User: Which surface of the target does this nanobody cover? The target is an inorganic diphosphatase from Bacteroidota.

Target: MINPWHDVSIGPNSPEYVTGVIEIPKGSKGKYELDKESGMLLLDRVLFSAVHYPANYGFIPQTFCEDHDPLDILIISQIDIPSMTLVKAKVIGVMRMIDGGEADDKIIAVAADDQSVNYYEDISELPPHLMKETHRFFRGL

Starting nanobody: EVQLVESGGGVVQPGGSLRLSCVASRITVEDSIMAWYRQTPGNQRDWLATIWPGGHLLYADSVKGRFTVSRDNAKNTVYLQMNSLRPEDTALYYCRDVLNNYWGQGTLVTVSS

Structure prediction before any mutation:
């Protein structure tokens, strides 16, 4: 059985480029997460309000040791990327957050093969409101 | 201006261990994506490992199980613990602040057979 947490290659050109495994497409009201035992997505919940994921959301494989969850990544693209898609992503920043007294950081990246966004090099180059909306989304989640 | 200073390199026999240090100034390593690289003559710098702000770790396959990255946030320092060293680990070792693209000057590790 393939386990995306462990078995997916990290790809070349790390750490500027990472492989992201998408769990949740941009625009989704569904919160999906990878089920470790089955290798399938689990619908964790449906979001209550009119909010939806501001970008494609997933994890970077092999970034955990022992029982620590993999590192979360938001992948900016002009498209909604289906769940369980491998995406080559260029890292452009980190959104630092606290949840329950612990760090809950999100890696911010652009889809490397999406020419509409792949020229961004730093989070400060993004449209000014995108990161504000993204931060608000996760704070209210 | 960010400054990164590597230290701890030296000469060691095969099977030996070394711990490299990277002391940072004008950035906070806890908030940064920090990485270790090495370079042999005539080759590009090879990525070895990354420590992410939340403490997550990622290793290149070539060093996984032998090298460990850690940090001491109070000392603003990142470490590379290298165990079971082999002659092919001989290289100049660098730390890097990935997003700001700052590099240290490097510290030389020689594993003599």
């Amino acid at each position: 059985m393939i386990n995306p947490w462990h078995d997916v290659s990290i790809g070349p050109n790390s750490p500027e480029y990472v492989t992201g495994v998408i769990e949740i497409p941009k625009g989704s009201k569904g919160k999906y997460e990878l089920d470790k035992e089955s290798g399938m997505l689990l619908l964790d919940r449906v979001l209550f309000s009119a909010v939806h994921y501001p970008a494609n959301y997933g994890f970077i494989p092999q970034t955990f040791c022992e029982d620590h969850d993999p590192l979360d990544i938001l992948i900016i693209s002009q498209i909604d990327i289906p769940s369980m898609t491998l995406v080559k992503a260029k890292v452009i920043g980190v959104m630092r957050m606290i949840d329950g007294g612990e760090a809950d950081d999100k890696i911010i990246a652009v889809a490397a093969d999406d020419q509409s966004v792949n020229y961004y090099e730093d989070i400060s180059e993004l449209p000014p409101h995108l990161m504000k909306e993204t931060h608000r989304f996760f704070r209210g989640l | 201006e960010v400054q990164l200073v590597e230290s701890g390199g030296g000469v060691v026999q095969p099977g030996g261990s070394l711990r490299l240090s990277c002391v940072a100034s004008r950035i906070t390593v806890e908030d940064s994506i920090m990485a270790w690289y090495r370079q042999t003559p005539g080759n590009q710098r090879d990525w070895l490992a990354t420590i992410w702000p939340g403490g997550h770790l990622l290793y290149a396959d070539s060093v996984k199980g032998r090298f460990t990255v850690s940090r001491d946030n109070a000392k603003n320092t990142v470490y590379l613990q290298m165990n079971s060293l082999r002659p092919e680990d001989t290289a100049l070792y660098y730390c890097r602040d990935v997003l700001n693209n700052y590099w240290g000057q490097g510290t030389l590790v020689t594993v003599s057979s």

Model: It covers a hydrophobic strand patch including target V91, V94 and I107, plus loops bearing P15, Q62 to L71, R96 and D105. Numbering is sequential along each chain, without an antibody scheme. All structures here, and all judgments that binding rises, falls or holds, are computed rather than measured.

User: Binder W52, in CDR2, touches target V18, I60, L71, V91 and I107. Does W52F improve affinity?

Model: Yes, predicted affinity improves, making this the running best. F52 keeps only L71 and I107, while binder E30 gains a backbone hydrogen bond to target R96. The smaller ring may fit this hydrophobic patch more comfortably.

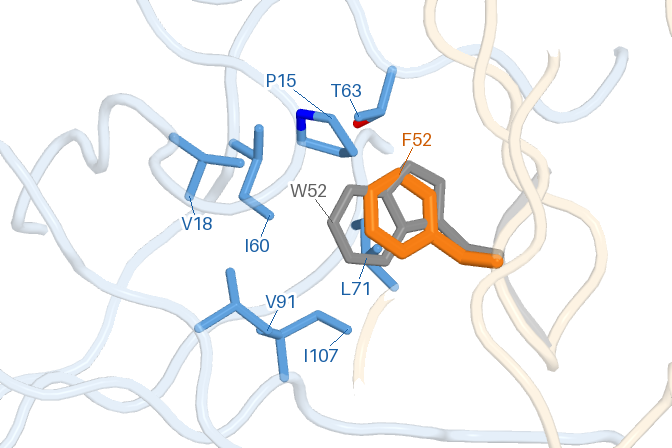
W52F near target L71, V91 and I107, with the old side chain gray, the new one orange and target residues blue. Only one of the repeated predictions is pictured each time, with dashes for its possible hydrogen bonds; a bond that most other predictions lack is treated as absent in the text.

User: Binder L99, in CDR3, lies against target V91, I92 and G93. Should I expect L99F to leave binding intact, or change it?

Model: Change it, much for the worse, by prediction. F99 touches the same residues, and binder Y59 gains contact with target F64, so the contacts don't explain the loss.

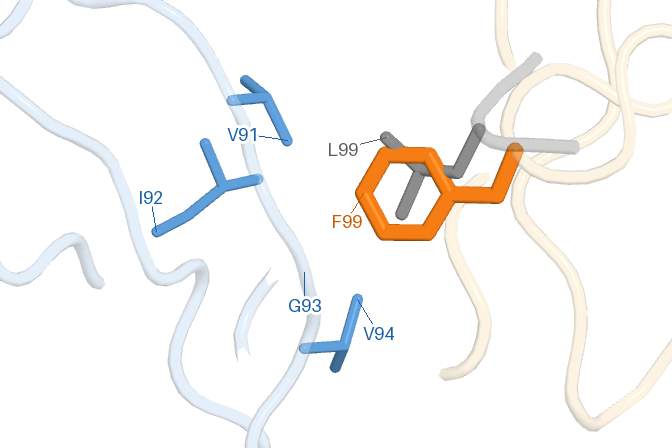
L99F beside target V91, I92 and G93.

User: Binder P53, in CDR2, touches target V94 and R96. Would P53M bind weaker than the running best, or stronger?

Model: Far weaker, the prediction says. M53 trades target R96 for I107. New contacts form around target P15, but binder E30 and G54 lose their backbone hydrogen bonds to target R96 and D105. Proline's rigidity probably helps hold that arrangement.

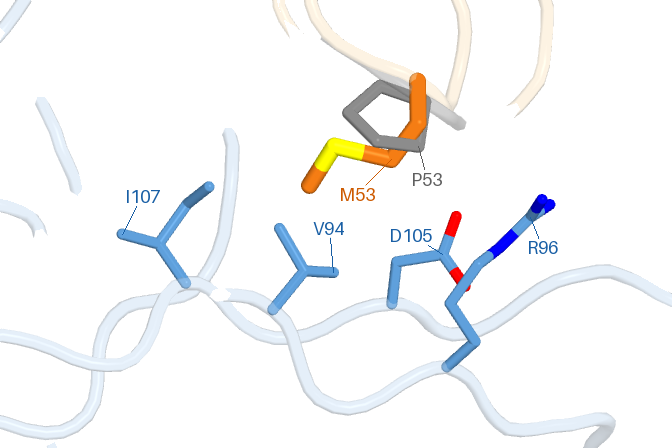
P53M among target V94, R96, D105 and I107.

User: Binder L58, in CDR2, rests on target I10, Q62 and T63. Does L58S raise affinity?

Model: Yes, modelled affinity rises, and L58S joins W52F in the running best. Serine only grazes those residues and target S14. Leucine may crowd a spot better suited to a small polar group.

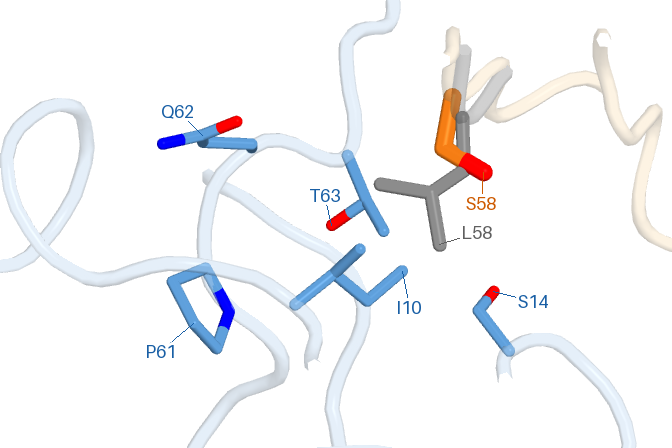
L58S near target I10, S14, Q62 and T63.

User: Binder L57, also in CDR2, forms a backbone-to-backbone hydrogen bond with target F64. Should L57V preserve binding, or alter it?

Model: Expect a large change for the worse. The mutant cannot be placed reliably on the target. Valine's branching next to the backbone might disturb the pairing, but that is conjecture.

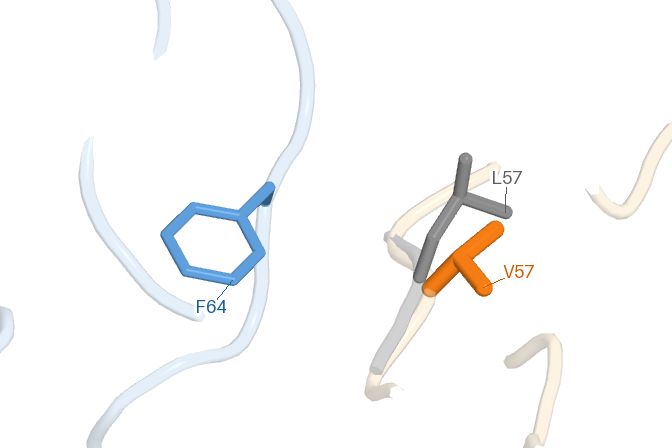
L57V, laid onto the earlier design's pose, beside target F64.

User: Would L57Y, at that same backbone pairing with target F64, bind weaker or stronger?

Model: Stronger, as modelled, so the running best becomes W52F/L57Y/L58S. Y57 keeps the hydrogen bond and adds packing against F64. Binder H56 and S58 also gain hydrogen bonds to the backbone of target P70 and Q62, respectively. The aromatic contact plausibly seats CDR2 more snugly.

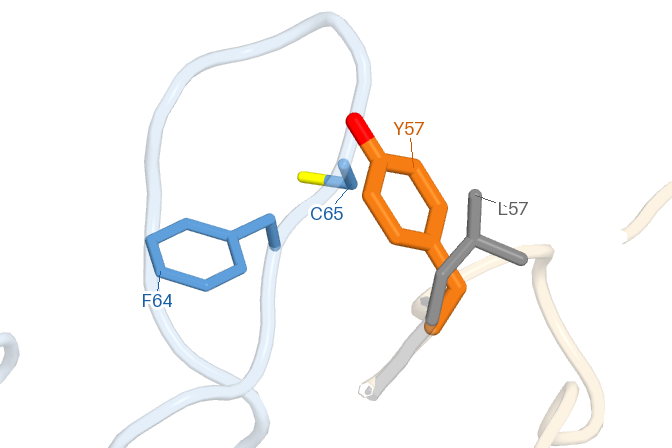
L57Y beside target F64 and C65.

User: Binder V98, in CDR3, sits against target P15. Does V98W improve affinity?

Model: No, predicted affinity drops sharply. W98 reaches target E16 and V91 as well, but binder R96 and L99 lose their respective packing there, and binder S58 loses its hydrogen bond. The large ring seems to displace its neighbors.

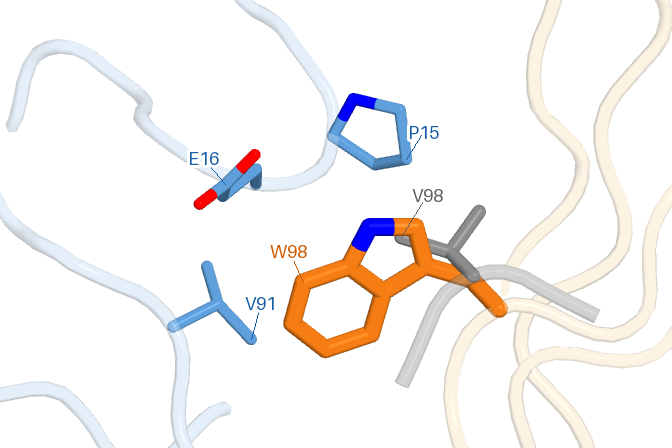
V98W near target P15, E16 and V91.

User: Binder E30, in CDR1, hydrogen-bonds through its backbone to target R96. Would E30G leave binding intact, or change it?

Model: Leave it about intact, by prediction, and the running best keeps E30. Glycine makes the same backbone bond, suggesting that the glutamate side chain adds little.

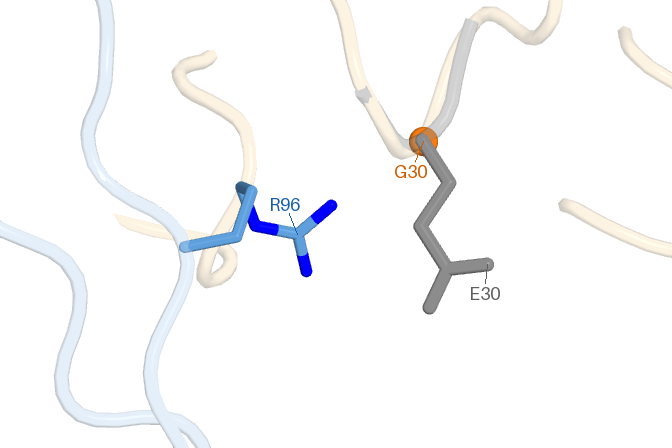
E30G beside target R96.

User: Back at binder V98, against target P15, would V98D bind weaker or stronger?

Model: Much weaker, in the prediction. D98 still touches P15, but binder H56 loses its hydrogen bond to target P70. A carboxylate is probably unwelcome against a nonpolar ring and near acidic target E16.

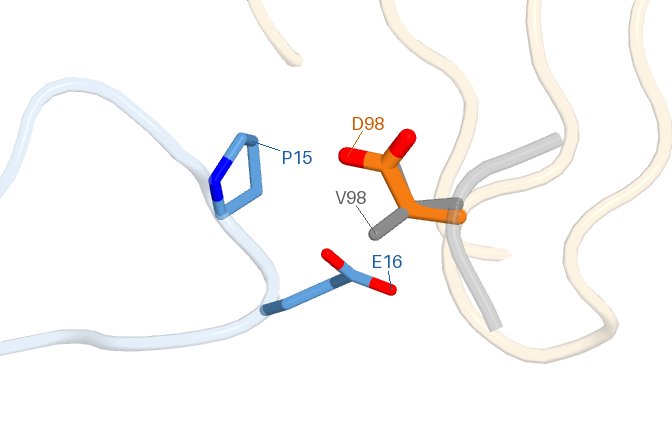
V98D beside target P15 and E16.

User: Binder F52 touches target L71 and I107. Does F52E increase affinity?

Model: No, computed affinity falls steeply, and no trustworthy binding arrangement emerges. Burying a charge among these hydrophobic residues would likely be costly.

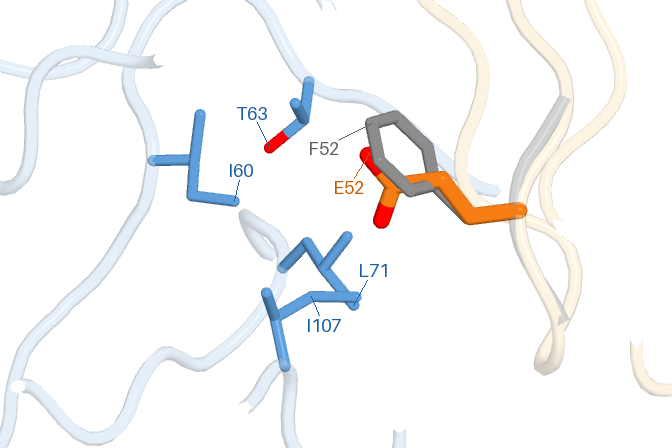
F52E, laid onto the earlier design's pose, near target I60, T63, L71 and I107.

User: Should I expect V98Y, replacing the binder valine against target P15, to preserve binding or change it?

Model: Change it for the worse, as modelled. Y98 touches target P15, E16 and V91 and hydrogen-bonds to V91's backbone. Binder I33 and A35 now reach P15, but binder W47 loses P15, L99 loses V91, and H56 loses its bond to target P70. Again, a large ring appears to gain contacts at its neighbors' expense.

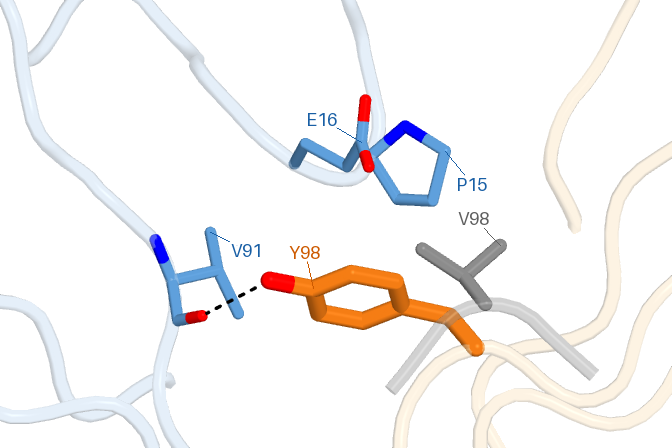
V98Y near target P15, E16 and V91.

User: Binder L99 still covers target V91, I92 and G93. Would L99D bind weaker or stronger?

Model: Far weaker, by prediction. D99 makes no lasting contact with the target, and the bond from binder H56 to target P70 disappears. Aspartate is probably too short and polar for this strand. Since phenylalanine also fares badly, shape seems to matter alongside hydrophobicity.

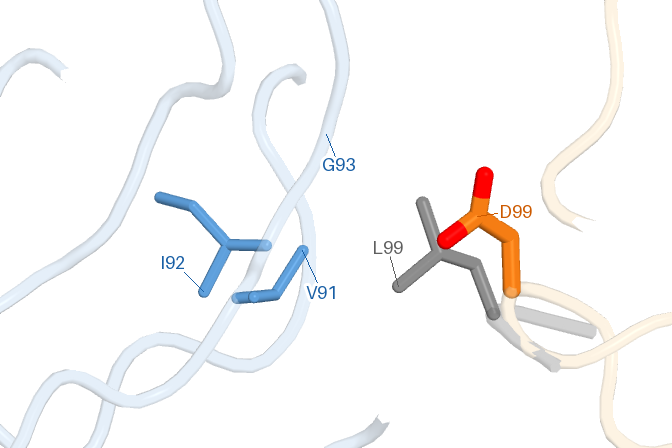
L99D beside target V91, I92 and G93.

User: Binder S58 hydrogen-bonds to the backbone of target Q62. Does S58P improve affinity?

Model: No, predicted affinity plunges. P58 touches target I10 and T63 but lacks that bond, and binder H56 loses its packing with target F64 and C65 and its bond to P70. Proline cannot donate a hydrogen bond and may also distort this stretch.

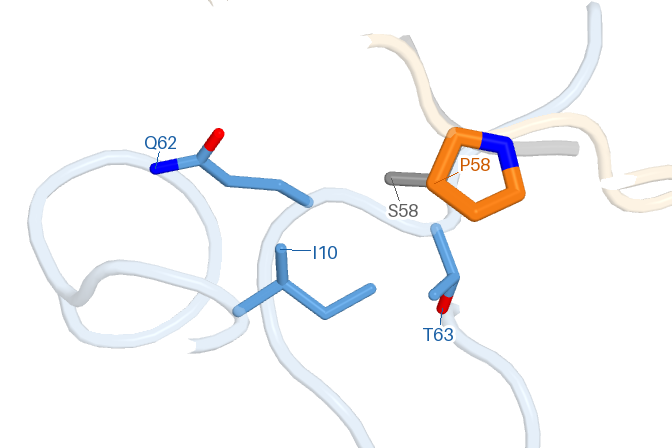
S58P near target I10, Q62 and T63.

User: Binder G54, in CDR2, makes a backbone hydrogen bond to target D105. Should G54Y leave binding intact, or change it?

Model: Expect a change for the worse. Y54 leans against D105 without the bond, binder P53 loses contact with target R96, and binder H56 loses its bond to target P70. Glycine probably lets the loop approach more closely.

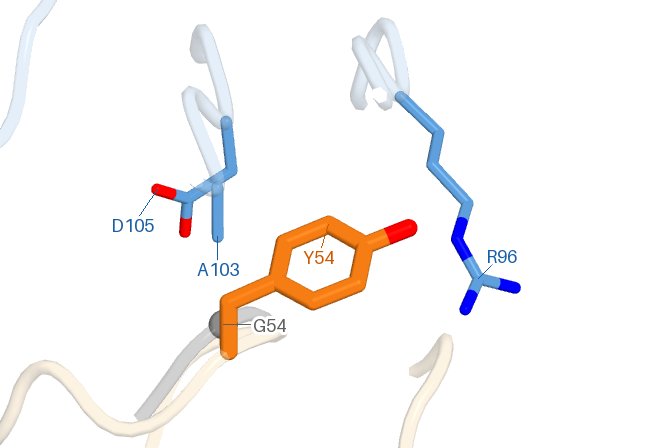
G54Y near target R96, A103 and D105.

User: Binder Y57 meets target F64 through both backbone and ring. Would Y57W bind weaker or stronger?

Model: Probably neither: the predictions are roughly equal, and Y57 stays. W57 keeps both interactions and also reaches target C65 and E66. Either ring apparently supplies the useful contact with F64.

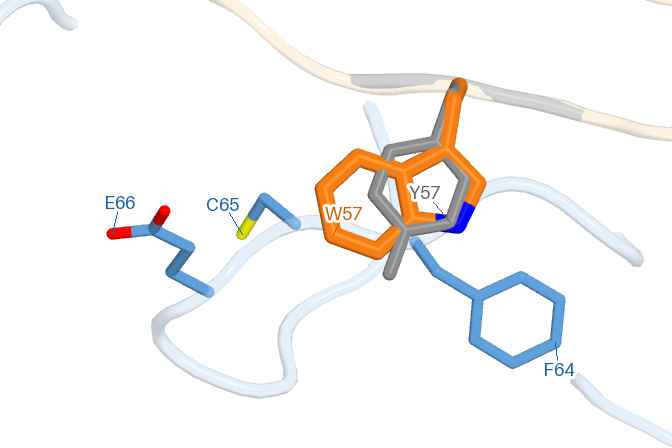
Y57W beside target F64, C65 and E66.

User: Does S58L, replacing the binder serine bonded to target Q62's backbone, raise affinity?

Model: No, modelled affinity drops greatly. Leucine regains its original contacts with target I10, Q62 and T63, but serine's bond goes, as do binder H56's bonds to the backbone of target P70 and L71. Binder R96 also loses packing with target E16. Bulk here seems to hinder the seating of CDR2.

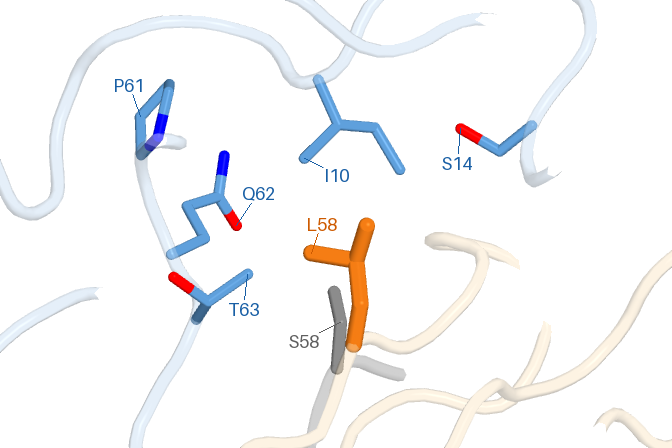
S58L near target I10, Q62 and T63.

User: Which design is best overall?

Model: W52F/L57Y/L58S, which is predicted to bind far better than the start, with a confidently modelled interface.

Final nanobody: EVQLVESGGGVVQPGGSLRLSCVASRITVEDSIMAWYRQTPGNQRDWLATIFPGGHYSYADSVKGRFTVSRDNAKNTVYLQMNSLRPEDTALYYCRDVLNNYWGQGTLVTVSS

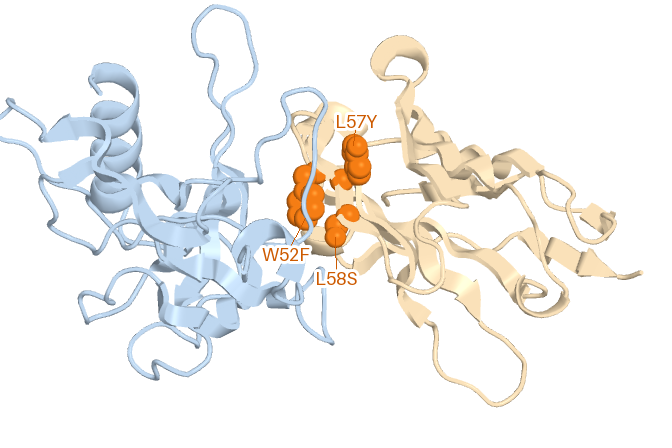
The whole final complex, with the target pale blue, the binder pale orange and side chains that differ from the start as orange spheres.

User: What does this target want from a binder?

Model: The predictions favor a closely seated CDR2. That means phenylalanine at binder 52 against target L71 and I107, proline at 53 over target V94, and glycine at 54 bonding to target D105. They favor tyrosine or tryptophan at binder 57 against target F64, and small, polar serine at 58 beside target Q62. In CDR3, they favor aliphatic side chains: valine at 98 on target P15 and leucine at 99 along target V91 to G93.

Binder W47 and H56 also contribute modelled contacts, as do salt bridges from binder D31 to target R96 and from binder R96 to target E16, though no mutant tests these positions directly. Binder 30 tolerates glycine.

The predictions disfavor acidic residues at binder 52, 98 and 99, aromatic rings at 54, 98 and 99, methionine at 53, valine at 57, and leucine or proline at 58. Extra contacts alone are a poor guide, especially when they cost neighboring packing or hydrogen bonds.